Designing a minibinder against a Motilimonas DUF2913 protein

A leucine on one of the target's helices lies amid a nonpolar patch, with charged residues nearby and loops and strands to one side. The target is a DUF2913 family protein from Motilimonas, possibly a single domain of it, and the binder is an 84-residue minibinder that meets it with helices 2 and 3. All structures and binding outcomes here are computed, not measured.

Target sequence: MSSQASQASQASPTFAKAVYDLASIALNELEQAHLDGSVSRTPVNQTHYLNAWVTKAIKTQRFAHCVAAVLLVWQQQGRSLGKHAQLKQTFENIVRIYGSFLSEQGSLAKVYETQIDALFDQLAETGWSLITDSVIDRKMKRNSAGMDSLVICRQQYERAIHPEEKRLIRPLSCYIRGNVEQLISLALAENLLLFKVTDYKSKVKYHGEYIIYPSNNGPFLAQFPA

Starting binder: SGFDALARYLERIADEDPENRGAAHILMNLLRSISRRRRKGNDPDLRWEAEILFGAIADLPGGAPSEELQRLIEAAREEIRRAS

Computed backbone of the complex, before any changes:
Amino acid sequence: MSSQASQASQASPTFAKAVYDLASIALNELEQAHLDGSVSRTPVNQTHYLNAWVTKAIKTQRFAHCVAAVLLVWQQQGRSLGKHAQLKQTFENIVRIYGSFLSEQGSLAKVYETQIDALFDQLAETGWSLITDSVIDRKMKRNSAGMDSLVICRQQYERAIHPEEKRLIRPLSCYIRGNVEQLISLALAENLLLFKVTDYKSKVKYHGEYIIYPSNNGPFLAQFPA
Amino acid sequence: SGFDALARYLERIADEDPENRGAAHILMNLLRSISRRRRKGNDPDLRWEAEILFGAIADLPGGAPSEELQRLIEAAREEIRRAS
Repeated sequence: MSSQASQASQASPTFAKAVYDLASIALNELEQAHLDGSVSRTPVNQTHYLNAWVTKAIKTQRFAHCVAAVLLVWQQQGRSLGKHAQLKQTFENIVRIYGSFLSEQGSLAKVYETQIDALFDQLAETGWSLITDSVIDRKMKRNSAGMDSLVICRQQYERAIHPEEKRLIRPLSCYIRGNVEQLISLALAENLLLFKVTDYKSKVKYHGEYIIYPSNNGPFLAQFPA
Repeated sequence: SGFDALARYLERIADEDPENRGAAHILMNLLRSISRRRRKGNDPDLRWEAEILFGAIADLPGGAPSEELQRLIEAAREEIRRAS
């Protein structure tokens, strides 16, 4: 019993579970600070509290190793933006979005090709240009003629989908130019998280790169709708 | 420098490894920020924050870091020691 419990306590959580728990704790502790009168409910004071909270969390190594990088990013943002950092809103979005993706047991559902197909169908129906039949082995130029544009590498796609289960088993890069807010919203409607690598410096000229991960299990923070 | 070599390692991962591309990009940007702070000097939090970052970089492959990665981290760590 104690040996098995010790091994379970050493298991690394998914990024999703770890960041959800982190954000939940931060918001709960902020609320307790409000209730005990130590922090005013103004945005300036909430931001100041959460900026300091992040630094303390890093210094005390309070959370799982998989969220160390995102904590460092938030600390850096707090230093550069000060009272203009949007950390409370970020934590609220984490709780809302990741909370809807995590099961009661804290696990993530598998991603299937049918969800990806549905996303691509919705994009096509709203006027997006889709290129899904090319192999991208060198930097590619793509003239979208002002249209919203999605490009994927056919070879990557074929390797990313399990041939029998039709499940996503490897990351899939989506090269995107255009209405990213619409893309993120449509992806969420199909229970897909998108993970931004870059806004425009990708293998496809003028396109950013967004990744879909197996089980939505990305190792860093997903993109949220505005 | 050791920071530059480690940054180039992360840049290769960001370019070539879909599994780790996004995480490598984030870590590379954090590393460049640490390097910039090191060159400015007089930063009492630099050493302990760098150690947190080195731990995250070491964990990037999801298991034990390669011998190459360990050497690159140690070189960057040594540069922090000299700056402090």

Each trial makes substitutions in the template, the best design so far. Substituted positions are always the binder's.

The first trial is L to A at position 53, in helix 3, where leucine rests against the target's L72. Next to the template, the variant is predicted to bind far worse. It has no reliable docked arrangement, so new contacts cannot be read. Alanine is probably too short to cover L72.

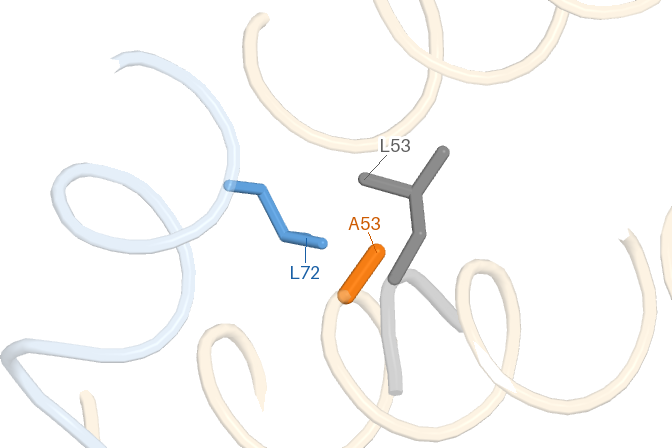
L to A at position 53, overlaid on the template's pose near L72, with the old side chain gray, the new one orange and target residues blue. Only one of the repeated predictions is pictured each time, with dashes for its possible hydrogen bonds; only those that persist from model to model count as bonds in the text.

Trial 2 combines E to F at position 19, L to Y at 30 and L to I at 53. In the template, E19 touches the target's P171, L30 sits on A69, L72 and V73, and L53 on L72. The predicted verdict is a large loss. F19 adds contacts with Y213 and P219, and I53 keeps L72. Y30 hydrogen-bonds to Q76 and the L72 backbone but leaves A69 and V73, while the binder's E49 loses its hydrogen bond to Q75. Uncovering that nonpolar surface may be costly, though no substitution is tested alone.

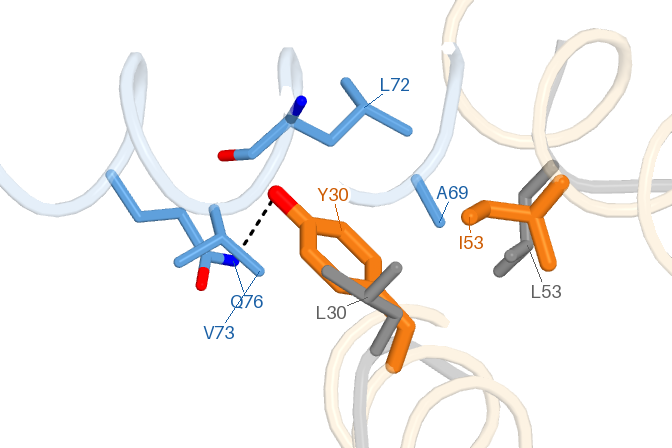
L to Y at position 30 and L to I at 53, with target A69, L72, V73 and Q76.

Trial 3 is R to P at position 21, in helix 2. The arginine hydrogen-bonds to the target's S173, lies against V197 and forms a salt bridge with E209, although it is close to the positive K203. Modeling suggests that the binder loses affinity. Proline touches V197 and I211 but makes neither polar interaction, which likely explains the drop.

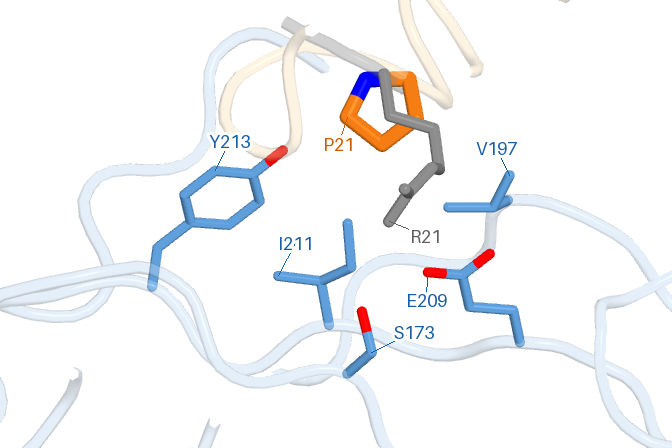
R to P at position 21, with target S173, V197, E209, I211 and Y213.

Trial 4 makes L to M at position 27, I to M at 52 and D to L at 59. L27 only grazes the target's A69, I52 contacts I58, Q61 and L72, and D59 hydrogen-bonds to H65. The set is flagged for a predicted loss of affinity. M27 finds no lasting partner, M52 shifts to I58, A68 and L71, and L59 leans on H65 without a hydrogen bond. Losing that bond may contribute, but the effects cannot be separated.

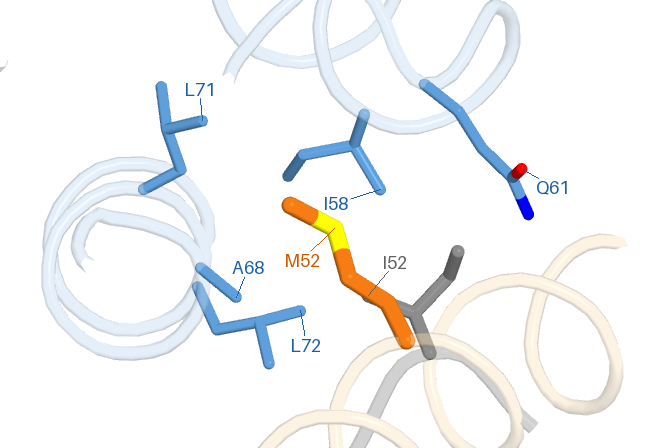
I to M at position 52, with target I58, Q61, A68, L71 and L72.

Trial 5 brings R to L at position 21, L to V at 30 and A to F at 56. R21 bonds to the target's S173 and E209, L30 covers the patch around L72, and A56 has no consistent contact. The prediction marks this as a much worse binder. No dependable complex emerges. Lost polar bonds, a shorter side chain on the patch and added bulk at 56 are all possible causes.

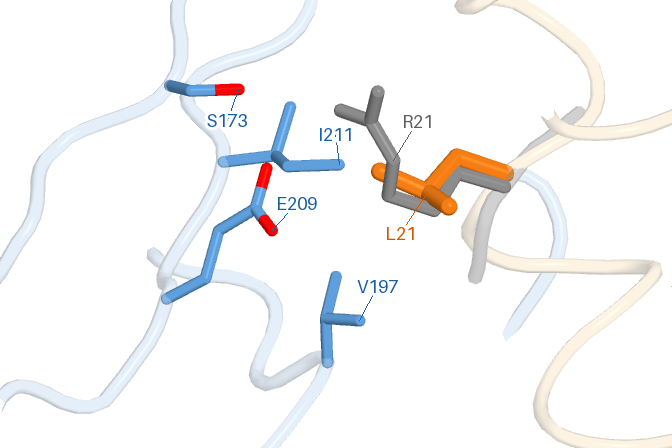
R to L at position 21, with target S173, V197, E209 and I211.

Trial 6 is H to F at position 25, where the helix 2 histidine just brushes the target's V197. By the model's reckoning, the variant binds about as well as the template. Phenylalanine settles against V197, but the closer contact apparently adds little, and it is not kept.

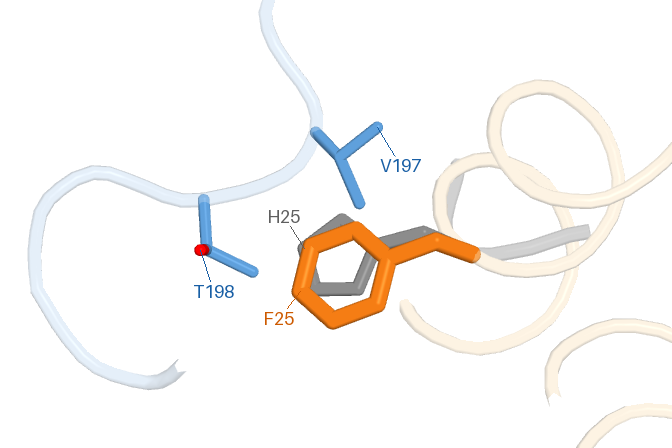
H to F at position 25, with target V197 and T198.

Trial 7 is L to R at position 53, replacing the leucine that meets the target's L72. Compared with the template, predicted binding is far weaker. The model cannot place the binder with confidence. Arginine has the length that alanine lacks, but its charge probably suits this nonpolar spot poorly.

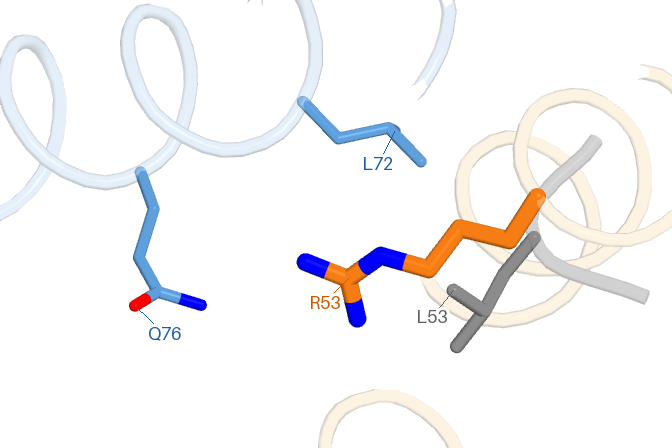
L to R at position 53, overlaid on the template's pose, with target L72 and Q76.

Trial 8 joins R to K at position 21, L to Y at 30 and E to R at 49. R21 pairs with the target's E209, L30 lies on the nonpolar patch, and E49 hydrogen-bonds to Q75 and forms a salt bridge with R79. The computed verdict is a heavy loss. The binding mode is uncertain. Arginine at 49 would face R79 with a like charge, a plausible penalty, though the other substitutions may matter as much.

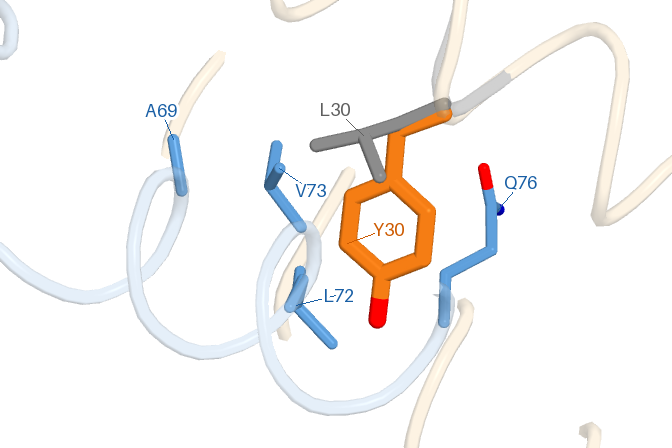
L to Y at position 30, overlaid on the template's pose, with target A69, L72, V73 and Q76.

Trial 9 makes R to T at position 21, R to Q at 37 and W to Y at 48. R21 bonds to the target's S173 and E209, R37 sits near the like-charged R79, and W48 lies across I58 and K59. Modeling points to a large drop in affinity. Q37 removes the charge clash, and Y48 adds hydrogen bonds to Q61 and the I58 backbone. However, T21 touches only V197 and I211, and the binder's I52 and L53 slip off I58 and L72 respectively. These losses may outweigh the new bonds.

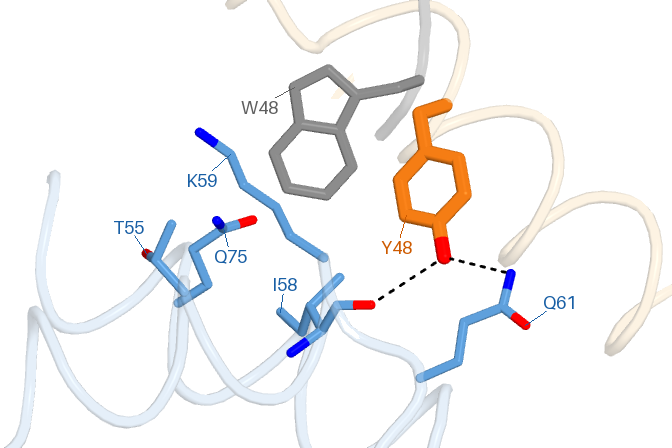
W to Y at position 48, with target T55, I58, K59, Q61 and Q75.

Trial 10 is A to L at position 23, where the helix 2 alanine touches P219 in a target loop. The model flags a gain in affinity. Leucine keeps the same partner and probably buries more of the proline's nonpolar ring. This variant becomes the template.

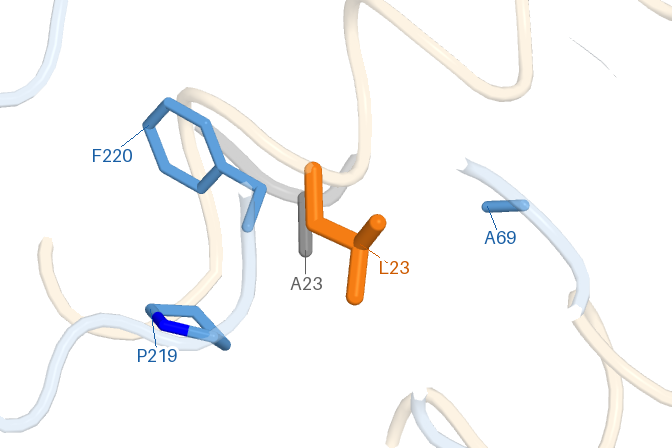
A to L at position 23, with target A69, P219 and F220.

Trial 11 is W to S at position 48, where tryptophan now contacts the target's T55, I58 and K59. The change is predicted to be roughly neutral. Serine makes no lasting contact and the binder's L53 comes off L72, while its D45 gains a salt bridge with K59. That bridge may compensate, or the large ring may contribute little. The template is unchanged.

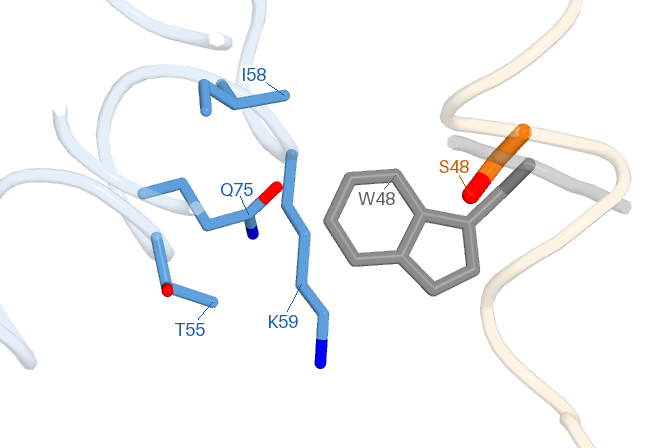
W to S at position 48, with target T55, I58, K59 and Q75.

Trial 12 combines W to M at position 48, E to T at 49 and L to E at 53. The old residues meet the target's T55, I58 and K59, its Q75 and R79, and its L72, respectively. The model reckons the variant a far weaker binder than the template. It yields no trustworthy placement. Since position 48 tolerates serine, suspicion falls on the missing acid at 49 and the new charge beside L72.

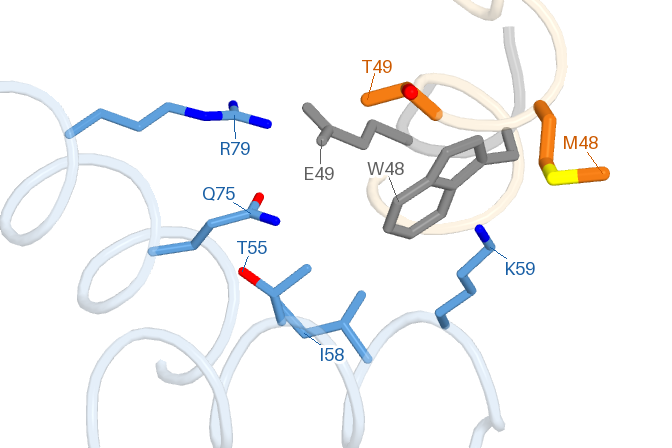
W to M at position 48 and E to T at 49, overlaid on the template's pose, with target T55, I58, K59, Q75 and R79.

Trial 13 is L to W at position 30, the leucine on the target's A69, L72 and V73. Beside the template, the variant is expected to bind much worse. Its docking is unresolved. Tryptophan is largely nonpolar too, so the likely problem is fitting a broad, rigid ring where leucine sits.

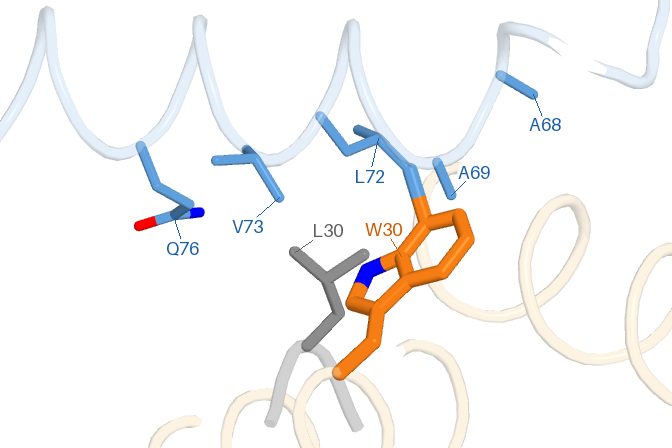
L to W at position 30, with target A68, A69, L72, V73 and Q76.

Trial 14 makes R to Q at position 21, G to V at 22 and W to Y at 48. R21 contacts the target's V197 and E209, G22 skims V197 and F220, and W48 rests on T55, I58 and K59. The predicted verdict is a steep loss. V22 presses against V197 and F220, and Y48 hydrogen-bonds to the K59 backbone. Q21 has no salt bridge and scarcely reaches V197, which the binder's H25 also leaves. The missing arginine may be responsible, as may crowding by valine.

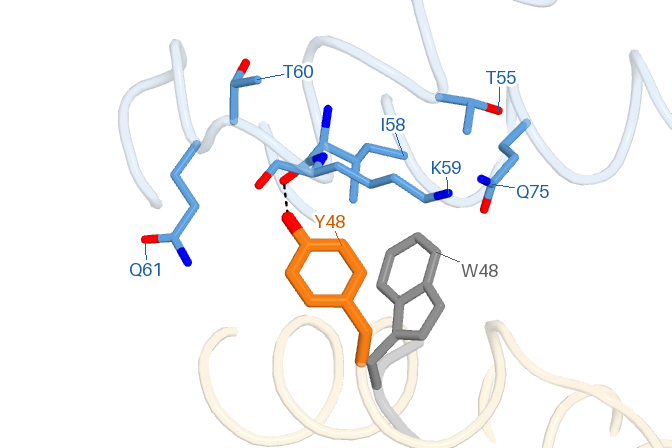
W to Y at position 48, with target T55, I58, K59, T60, Q61 and Q75.

Trial 15 makes E to D at position 49, I to Y at 52 and D to E at 59. E49 bonds to the target's Q75 and R79, I52 touches I58, Q61 and L72, and D59 hydrogen-bonds to H65. Modeling suggests that the binder gains affinity. D49 gives up Q75 but keeps the R79 salt bridge and touches L72. Y52 spreads over I58, Q61, H65, A68 and L71 and hydrogen-bonds to the F63 backbone, while E59 both bonds to and lies against H65. Tyrosine's wider reach with both acids preserved is a plausible explanation, but credit belongs to the set, and all three are kept.

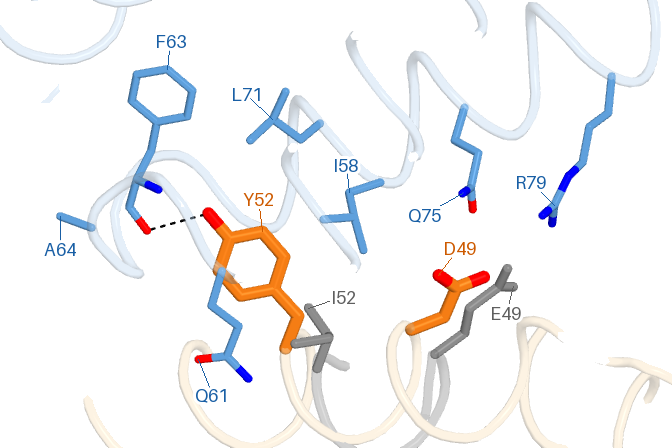
I to Y at position 52 and E to D at 49, with target I58, Q61, F63, A64, L71, Q75 and R79.

This last variant is the best overall, with a confidently modeled interface and better predicted binding than the start. It carries L23, D49, Y52 and E59.

Final binder: SGFDALARYLERIADEDPENRGLAHILMNLLRSISRRRRKGNDPDLRWDAEYLFGAIAELPGGAPSEELQRLIEAAREEIRRAS

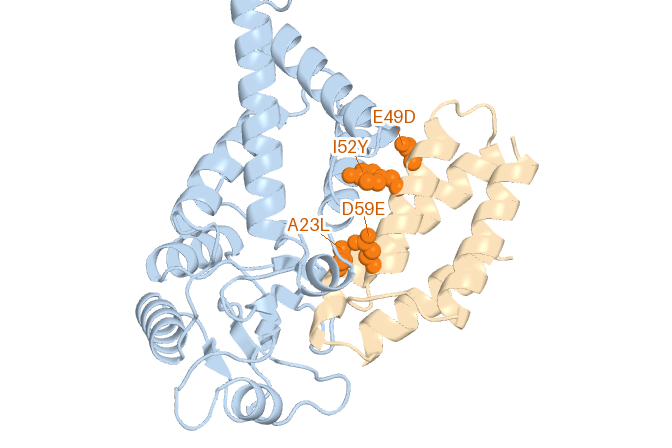
The final complex, with the target pale blue, the binder pale orange and side chains that differ from the start as orange spheres.

The predictions favor leucines at binder positions 30 and 53 to cover the target's patch around L72. They favor arginine at 21, reaching S173 and E209, and leucine over alanine at 23, against P219. Tyrosine at 52, with acids at 49 and 59 facing R79 and H65, is favored as a group. Positions 25 and 48 look more forgiving, though each has only one substitution tested alone. The changes to avoid are a tiny or charged side chain at 53, a bulky ring at 30 and removal of the arginine at 21, even when the variant makes new contacts elsewhere.